Antibody replacements at the surface of a Flavobacterium ABM domain

A glycine set within a helix was the most distinctive residue of this site, leaving an opening where a side chain would ordinarily project. The site, on an ABM domain-containing protein from Flavobacterium, also included nearby strands and a loop. All structures and effects described here were computed, and none was confirmed by experiment.

Target sequence: MAIVIKFKHSNFTETKYLEAIKKLQDAGQGNPKGRSYHVCYGNNNEVDILDVWESMEDFEAFGEILIPILNSMEVKLGVPDIQNIFGIIKGY

Starting antibody Fv: VH: EVQLVESGGGLVQPGRSLRLSCAASGFTLSSYASHWVRQAPGKGLEWVSGIFRSGNYADYADSVKGRFTISRDNAKNSLYLQMNSLRAEDTALYYCAKVDGYILTLSYYFDYWGQGTLVTVSS VL: DIQMTQSPSSLSASVGDRVTITCRASQSVGYGLNWFQHKPGKAPKLLIYGASSLYSGVPSRFSGSGSGTDFTLTISSLQPEDFATYYCQQYSQTLSWTFGQGTKLEIK

Co-folded model of the target and the binder:
Amino acid sequence: MAIVIKFKHSNFTETKYLEAIKKLQDAGQGNPKGRSYHVCYGNNNEVDILDVWESMEDFEAFGEILIPILNSMEVKLGVPDIQNIFGIIKGY
Amino acid sequence: EVQLVESGGGLVQPGRSLRLSCAASGFTLSSYASHWVRQAPGKGLEWVSGIFRSGNYADYADSVKGRFTISRDNAKNSLYLQMNSLRAEDTALYYCAKVDGYILTLSYYFDYWGQGTLVTVSS
Amino acid sequence: DIQMTQSPSSLSASVGDRVTITCRASQSVGYGLNWFQHKPGKAPKLLIYGASSLYSGVPSRFSGSGSGTDFTLTISSLQPEDFATYYCQQYSQTLSWTFGQGTKLEIK
């Protein structure tokens, strides 16, 4: 069952987000298995994440790569809000 | 039925080494994070070490860093704790514990424990 | 390591009493805190996960609250089977998990 995940992190700036993306790309996780959509939004001092994942299992596997990266930047991971997806309508 | 069976405990002299094993049955050990937790006589629970389900990250309590190594053999469905340079304060009942849930969520807790294996470090 | 400090270290109470046990983390753990009950000769039992979520099969007289560094376990009406040692255990985004020193709850 596909899921939508919203993260609100502490001490997570746009600069840290871009650095995290680069570190993920360097680890071969720029396009992780099972993530079909990724949005980083907010303001440059405090950004939030909206993800669409195909499964909790794919999300967990990605989390094992992500956690050491975010810890190295002193980003405090928030509690994710996780909901089932009943449908997706793709844009152009 | 989920089971965890620890073995390899015993009486050892300070400075020596011992390897604990934890054989899992009823589930695939590599599908979950796994931990060692110990309890010294008359003391509370002390987390010792844990390893991610992928095996790509392990961590240790400060009291054992540099002396203990956690590892997993997926083919044998077994978790190990290599304990080097043992000290009297390492005397404890050592539990192997399985985690249920996901590291990125609040649902991440020890749901099954073994019965423990006793390590006594004494002259 | 994140240190977890429980208060009190022990207490005496009577059946029917309301009991409150606190736990303080040396740095914020968000909601990443579990509570366990431990009786001699048995494996620890999970009571509360994620600071306030009641584990399946645990009686509703147990409740948890708090976030960040300060957490509370409450037993609303103590029962004879609740005499045990209680541990808080921090859960962080790493595997560096730590337990509090324990709170021994004894019959008065």
């Amino acid at each position: 069952m596909a899921i939508v995940i919203k993260f609100k992190h502490s001490n997570f700036t746009e600069t840290k987000y871009l650095e995290a993306i680069k570190k993920l790309q360097d680890a071969g996780q720029g396009n992780p298995k099972g993530r079909s959509y990724h949005v980083c939004y907010g303001n440059n001092n405090e950004v939030d994440i909206l993800d669409v994942w195909e499964s909790m299992e794919d999300f967990e596997a990605f989390g094992e790569i992500l956690i050491p990266i975010l810890n190295s930047m002193e980003v405090k991971l928030g509690v994710p809000d996780i909901q089932n997806i009943f449908g997706i309508i793709k844009g152009y | 039925e989920v089971q965890l069976v620890e073995s390899g405990g015993g009486l050892v002299q300070p400075g020596r080494s011992l390897r604990l094993s934890c054989a899992a049955s009823g589930f695939t050990l590599s599908s979950y994070a796994s931990h060692w937790v110990r309890q010294a006589p008359g003391k509370g629970l002390e987390w010792v070490s844990g390893i991610f389900r992928s095996g790509n990250y392990a961590d240790y309590a400060d009291s054992v860093k540099g002396r203990f190594t956690i590892s997993r053999d997926n083919a044998k469905n077994s978790l190990y704790l290599q304990m080097n340079s043992l000290r009297a304060e390492d005397t404890a009942l050592y539990y192997c514990a399985k985690v249920d849930g996901y590291i990125l969520t609040l649902s991440y807790y020890f749901d099954y424990w073994g019965q423990g294996t006793l390590v006594t470090v004494s002259s | 390591d994140i240190q977890m400090t429980q208060s009190p270290s022990s207490l005496s109470a009577s059946v029917g009493d309301r009991v409150t046990i606190t736990c303080r983390a040396s740095q914020s753990v968000g909601y990443g805190l579990n509570w366990f009950q431990h009786k001699p000769g048995k494996a620890p039992k999970l009571l509360i996960y994620g600071a306030s979520s009641l584990y399946s099969g645990v009686p509703s007289r147990f409740s948890g609250s708090g976030s960040g560094t300060d957490f509370t376990l409450t037993i609303s009406s103590l029962q004879p089977e609740d005499f045990a040692t209680y541990y808080c255990q921090q859960y962080s985004q790493t595997l560096s998990w730590t337990f509090g020193q324990g709170t021994k709850l004894e019959i008065k």

H: and L: mark the antibody's heavy and light chains, each numbered sequentially, and unprefixed residues belong to the target. Each variant was built on the best design so far, the incumbent, and compared with it.

Variant 1. H:R53V + H:Y57W altered CDR-H2 of the starting design, which had no reliable placement on the target and thus no assignable contacts. Predicted binding was weaker. The variant could not be placed reliably either, leaving no structural explanation.

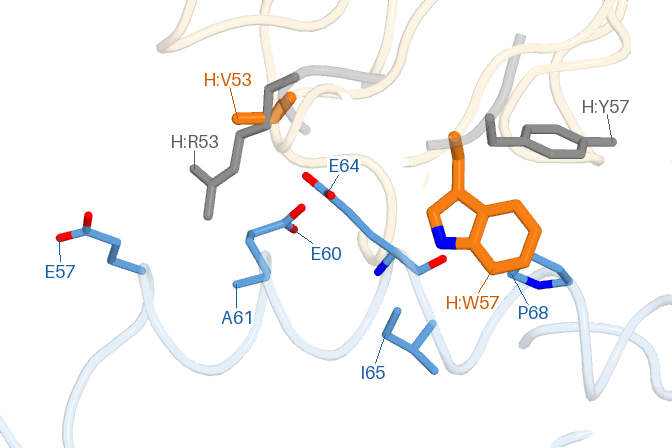
H:R53V + H:Y57W near Glu60, Glu64 and Pro68, with old side chains gray, new ones orange and target residues blue. Each close-up shows one of several predicted models, with close polar atoms joined by dashes; the text follows the consensus of the predictions, so the two can differ.

Variant 2. H:R53K + L:S92D changed CDR-H2 and CDR-L3, again with no known contacts to lose. Predicted binding was stronger, and the pair was carried forward. H:Lys53 lay against Glu64 and hydrogen-bonded to it through its own backbone, while L:Asp92 made no consistent contact. Lysine may have fitted this acidic helix better than arginine, though its effect was not isolated.

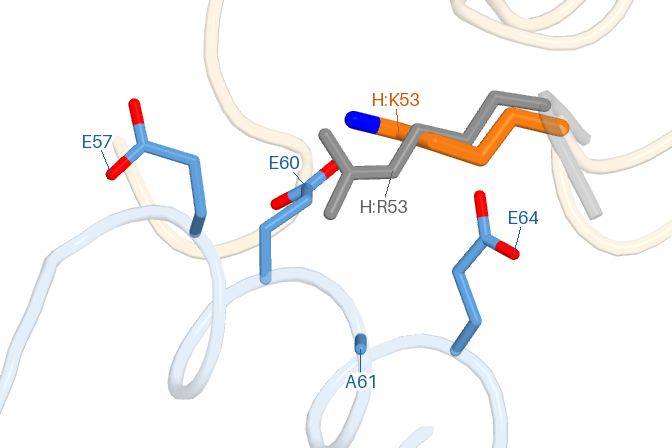
H:R53K beside Glu57, Glu60 and Glu64.

Variant 3. H:Y102F + L:G30D removed the hydroxyl from a CDR-H3 ring resting on Met56 and Glu60, and replaced a CDR-L1 glycine with no regular partner. With stronger predicted binding, this became the incumbent. H:Phe102 covered Phe59, Glu60 and Gly63, and L:Asp30 grazed Val79. L:Gln93 gained hydrogen bonds to Asn71 and the Val75 backbone, although H:Ile103 and H:Leu104 lost some helix contacts. A less polar ring plausibly settled more easily over the glycine.

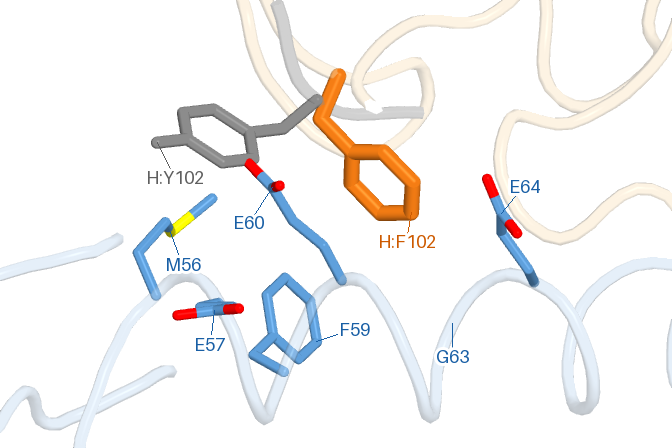
H:Y102F beside Met56, Phe59, Glu60 and Gly63.

Variant 4. H:F102S + H:L104F + L:D92I replaced that ring, a leucine touching Ile67 and Leu77, and an aspartate brushing Lys76. The result was weaker predicted binding. H:Ser102 hydrogen-bonded to Glu60, and H:Phe104 spread across Phe7, Phe59, Glu60, Gly63, Ile67 and Pro80. However, L:Ile92 had no lasting contact, L:Gln93 lost Asn71 and L:Tyr31 left Val79. Wider packing at one position apparently could not offset the losses.

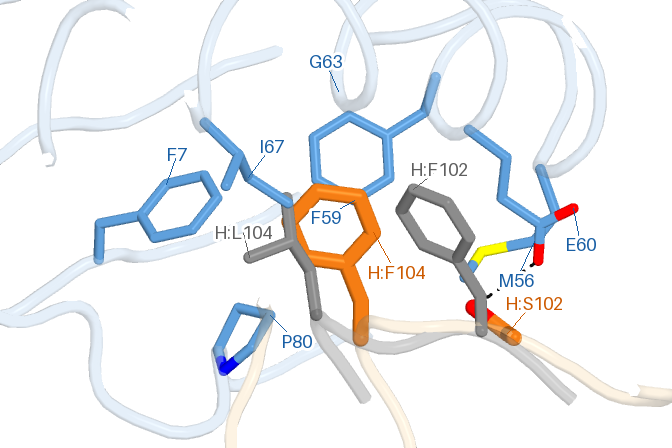
H:L104F + H:F102S among Phe7, Phe59, Glu60, Gly63 and Ile67.

Variant 5. H:I103P + H:S107T exchanged an isoleucine that only skimmed Ile67 and a serine with no stable contact. Predicted binding weakened. The new residues touched no more than the old, and H:Phe102 slipped off Phe59, suggesting a shift in CDR-H3 that brought nothing in return.

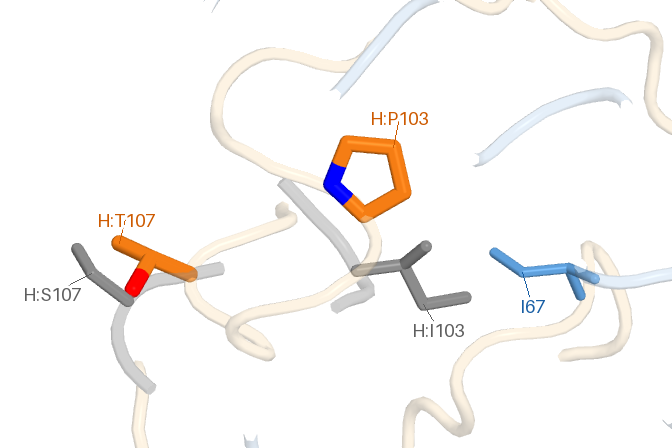
H:I103P + H:S107T, shown with Ile67.

Variant 6. H:F52A + H:F102L + L:Q93R changed a ring lying on Glu64, Ile67 and Pro68, the ring over Gly63, and a glutamine hydrogen-bonded to Asn71 and the backbone of Val75 and Leu77. Predicted binding was much weaker. No dependable pose remained, perhaps because aromatic packing and polar anchoring were disturbed together.

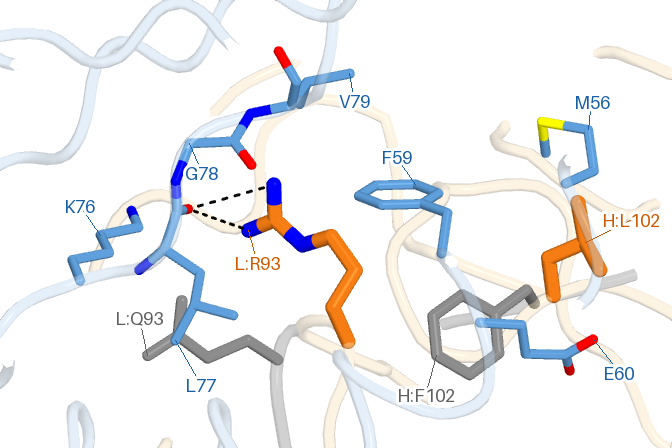
L:Q93R + H:F102L with Phe59, Glu60, Lys76 and Leu77.

Variant 7. H:F52W + H:L106I enlarged the ring on Glu64, Ile67 and Pro68 and reshaped a leucine touching Val79. The pair gave weaker predicted binding. Both new residues kept the old partners, while L:Gln93 lost its backbone hydrogen bond to Asn71. The extra bulk reached nothing new, but the contacts explained little else.

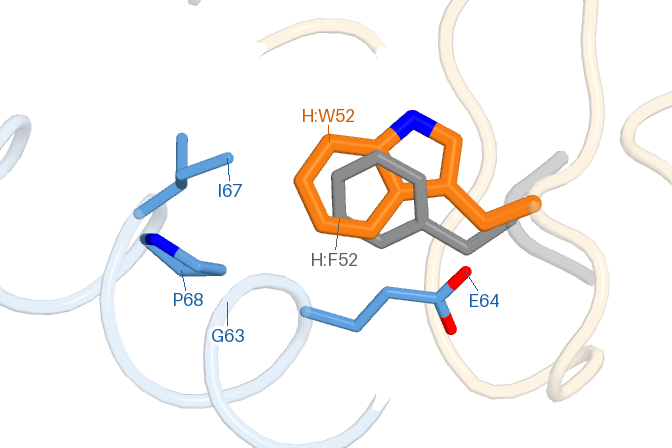
H:F52W beside Glu64, Ile67 and Pro68.

Variant 8. H:K53R + H:F102S + L:D30Y replaced the lysine, by now salt-bridged to Glu60 as well as bonded to Glu64, the ring on Phe59, Glu60 and Gly63, and the aspartate near Val79. Much weaker predicted binding followed, without a trustworthy pose. Arginine preserved the charge, so side-chain shape, the missing ring or the added tyrosine could have been responsible.

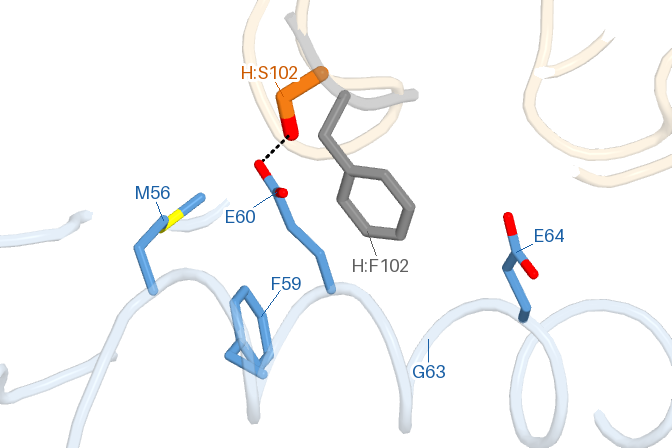
H:F102S beside Phe59, Glu60 and Gly63.

Variant 9. H:I103P + L:G32Y + L:T94S replaced residues with little or no contact: the isoleucine skimmed Ile67, the glycine had no steady partner, and the threonine brushed Asn71. Predicted binding grew stronger, and all three were retained. H:Pro103 and H:Phe102 packed against Ile67, the latter leaving Phe59, and H:Leu106 moved from Val79 to Pro80. L:Asp92 gained a backbone hydrogen bond to Lys76, while L:Gln93 lost its own to Asn71. L:Tyr32 grazed Gly78 and Pro80, and L:Ser94 grazed Ile67 and Asn71. Since the proline also appeared in variant 5, any benefit from it probably depended on the accompanying replacements.

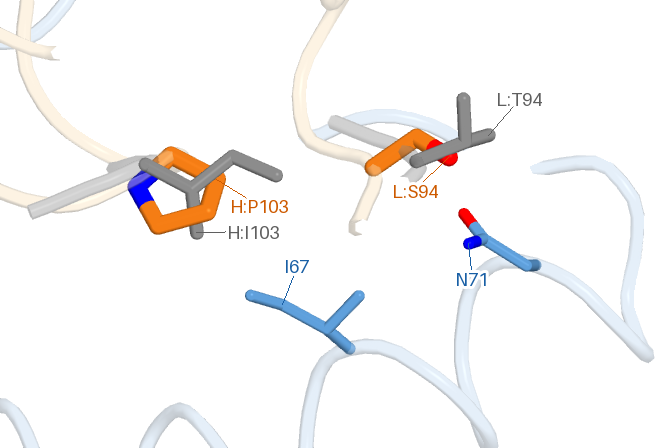
H:I103P + L:T94S beside Ile67 and Asn71.

Variant 10. H:S34T + L:W97V changed two residues that had no persistent contact with the target. Predicted binding was essentially unchanged, and the incumbent stayed. Neither new side chain engaged the target, which probably explained the tolerance.

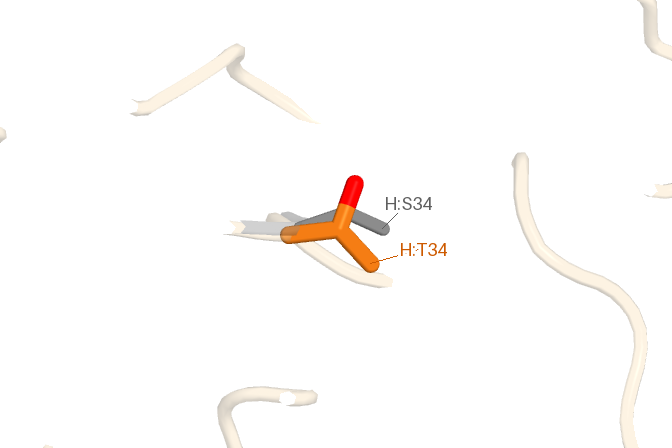
H:S34T, with no target residue near enough to draw.

Variant 11. H:F102L + H:L104D + L:Y32R replaced the ring now spanning Glu60, Gly63, Glu64 and Ile67, the leucine on Phe59, Ile67 and Leu77, and the tyrosine near Gly78 and Pro80. Predicted binding became far weaker, and the placement uncertain. Burying aspartate in a nonpolar patch would be costly, making it a likely contributor.

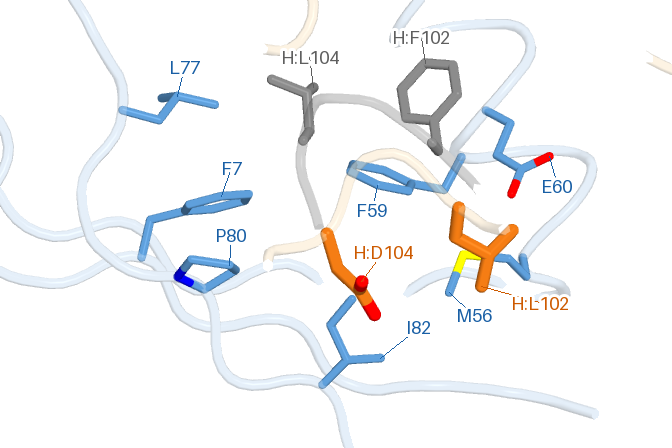
H:L104D + H:F102L, laid onto the incumbent's pose, with Phe7, Phe59, Glu60 and Leu77.

Variant 12. H:F52L + H:T105N altered the ring on Glu64, Ile67 and Pro68 and a threonine resting on Ile82. The variant showed much weaker predicted binding. H:Leu52 no longer reached Pro68, and H:Asn105 merely brushed Met56, Pro80 and Ile82. Neighboring CDR-H2 residues gained contacts, but H:Leu106 lost Pro80 and L:Asp92 its hydrogen bond to Lys76. Poorer nonpolar packing seemed the likeliest cause.

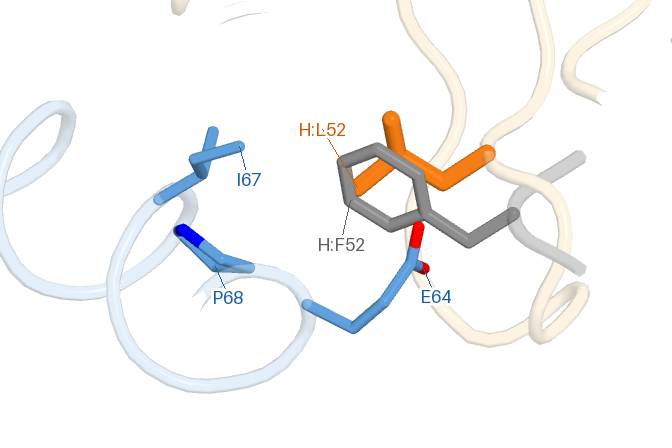
H:F52L beside Glu64, Ile67 and Pro68.

Variant 13. H:F102R + H:L106W put a positive charge in place of the ring over Gly63 and enlarged the leucine on Pro80. Predicted binding was far weaker, with no credible pose. Despite the nearby glutamates, arginine may have been a poor substitute for a nonpolar ring, or tryptophan may have crowded the strand.

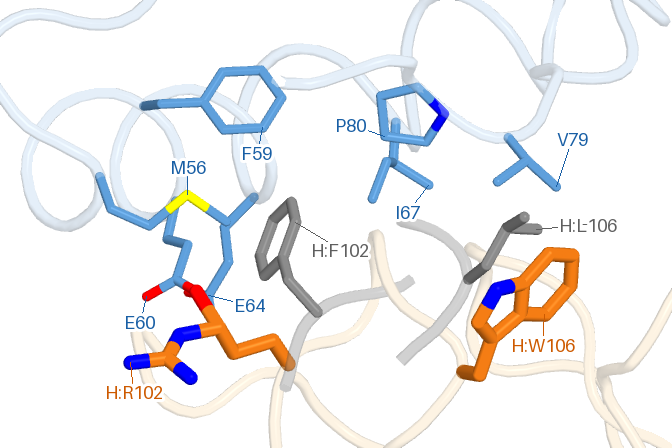
H:F102R + H:L106W with Glu60, Glu64, Ile67 and Pro80.

Variant 14. H:F52D + L:Q93D replaced the ring on Glu64, Ile67 and Pro68 and the glutamine then hydrogen-bonded to the backbone of Leu77 and Gly78. These acids brought much weaker predicted binding and no settled pose. H:Asp52 could have repelled Glu64, while L:Asp93 lacked glutamine's reach and its side-chain hydrogen-bond donor.

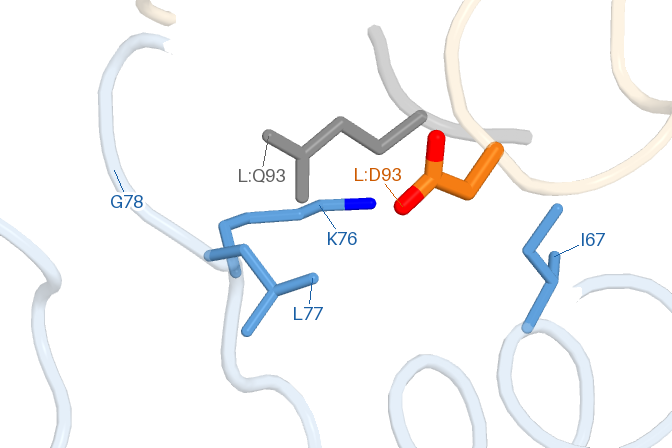
L:Q93D, laid onto the incumbent's pose, beside Lys76, Leu77 and Gly78.

Variant 15. H:F52H + H:F102Y substituted other aromatics for the two phenylalanines that together covered the helix from Glu60 to Pro68. Predicted binding turned out far weaker, and the antibody could not be placed with confidence. Both new rings were more polar, suggesting that aromaticity alone was insufficient.

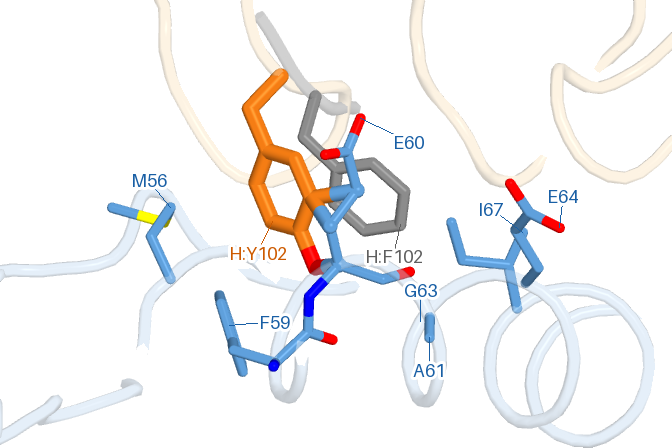
H:F102Y beside Glu60, Gly63, Glu64 and Ile67.

Variant 16. H:L104M + H:T105I changed the leucine on Phe59, Ile67 and Leu77 and the threonine on Ile82. The outcome was much weaker predicted binding. H:Met104 kept those partners and added Phe7, but H:Ile105 only grazed Pro80 and Ile82. H:Leu106 lost Pro80 and L:Asp92 left Lys76, while L:Tyr32 and L:Gln93 gained contacts. The same losses at Pro80 and Lys76 had accompanied variant 12, hinting that H:Thr105 helped position the interface.

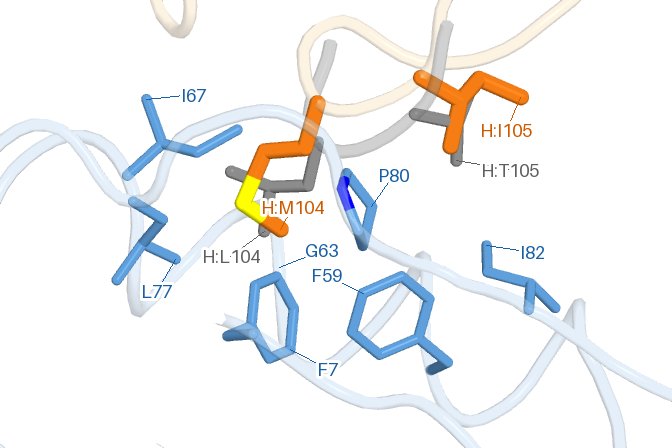
H:L104M + H:T105I among Phe7, Phe59, Leu77, Pro80 and Ile82.

Variant 17. H:F102Y + L:Y32Q restored the hydroxyl to the ring over Gly63 and replaced the tyrosine skimming Gly78 and Pro80. Predicted binding proved far weaker. H:Tyr102 held only Glu60, and L:Gln32 brushed Val79. H:Leu106 gained Val79, but L:Asp92 lost Lys76. As in variant 3, the hydroxyl appeared to keep the ring off the glycine, although it was never tested alone.

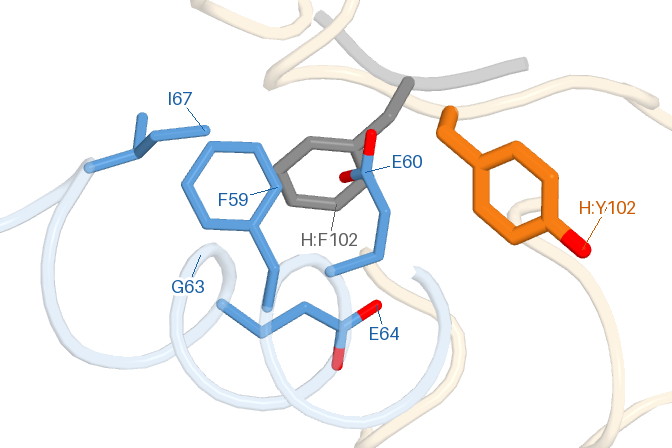
H:F102Y with Phe59, Glu60, Gly63 and Ile67.

Variant 18. H:K53T + L:L95A shortened the lysine bonded to Glu60 and Glu64 and a leucine in slight contact with Ile67. Much weaker predicted binding resulted, with no reliable pose. Threonine could not form the salt bridge, a plausible but unisolated cause.

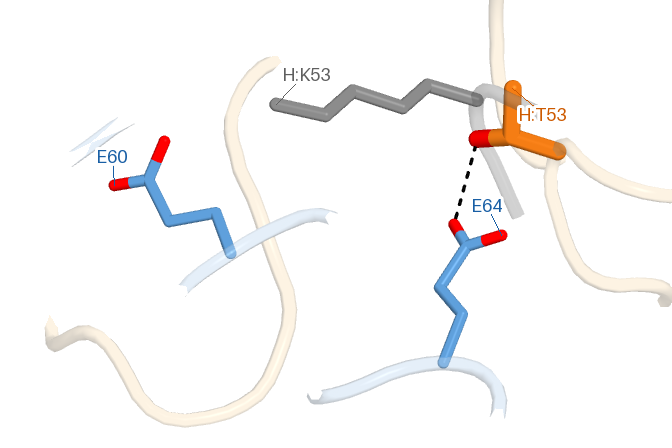
H:K53T beside Glu60 and Glu64.

The best design was variant 9, carrying H:R53K + H:Y102F + H:I103P + L:G30D + L:G32Y + L:S92D + L:T94S. Its predicted binding was far stronger than the starting design's, and its interface was modelled with moderate confidence.

Final antibody Fv: VH: EVQLVESGGGLVQPGRSLRLSCAASGFTLSSYASHWVRQAPGKGLEWVSGIFKSGNYADYADSVKGRFTISRDNAKNSLYLQMNSLRAEDTALYYCAKVDGFPLTLSYYFDYWGQGTLVTVSS VL: DIQMTQSPSSLSASVGDRVTITCRASQSVDYYLNWFQHKPGKAPKLLIYGASSLYSGVPSRFSGSGSGTDFTLTISSLQPEDFATYYCQQYDQSLSWTFGQGTKLEIK

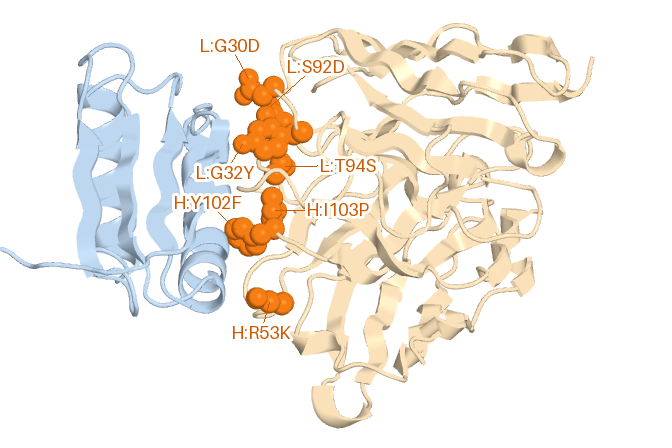
The final complex, with the target pale blue, the antibody pale orange and side chains differing from the start as orange spheres.

With the caution that replacements were always tested in groups, the predictions favored nonpolar cover for the helix: H:Phe102 over Gly63, H:Phe52 across Glu64, Ile67 and Pro68, H:Pro103 on Ile67 and H:Tyr57 on Pro68. The helix's acids were met by the positive H:Lys53 at Glu60 and the hydrogen-bonding H:Ser54 at Glu64. H:Leu104 suited the hydrophobic patch of Phe59, Ile67 and Leu77, with the small H:Thr105 on Ile82 and H:Leu106 on Pro80. The target's loop took hydrogen bonds, from the L:Asp92 backbone at Lys76 and from L:Gln93 at Leu77 and Gly78.

The predictions disfavored variants that made either phenylalanine smaller, larger or more polar, put charge into the hydrophobic patch, or replaced H:Lys53, H:Thr105 or L:Gln93. Even similar side chains at H:104 and H:106 appeared only in variants predicted to bind more weakly.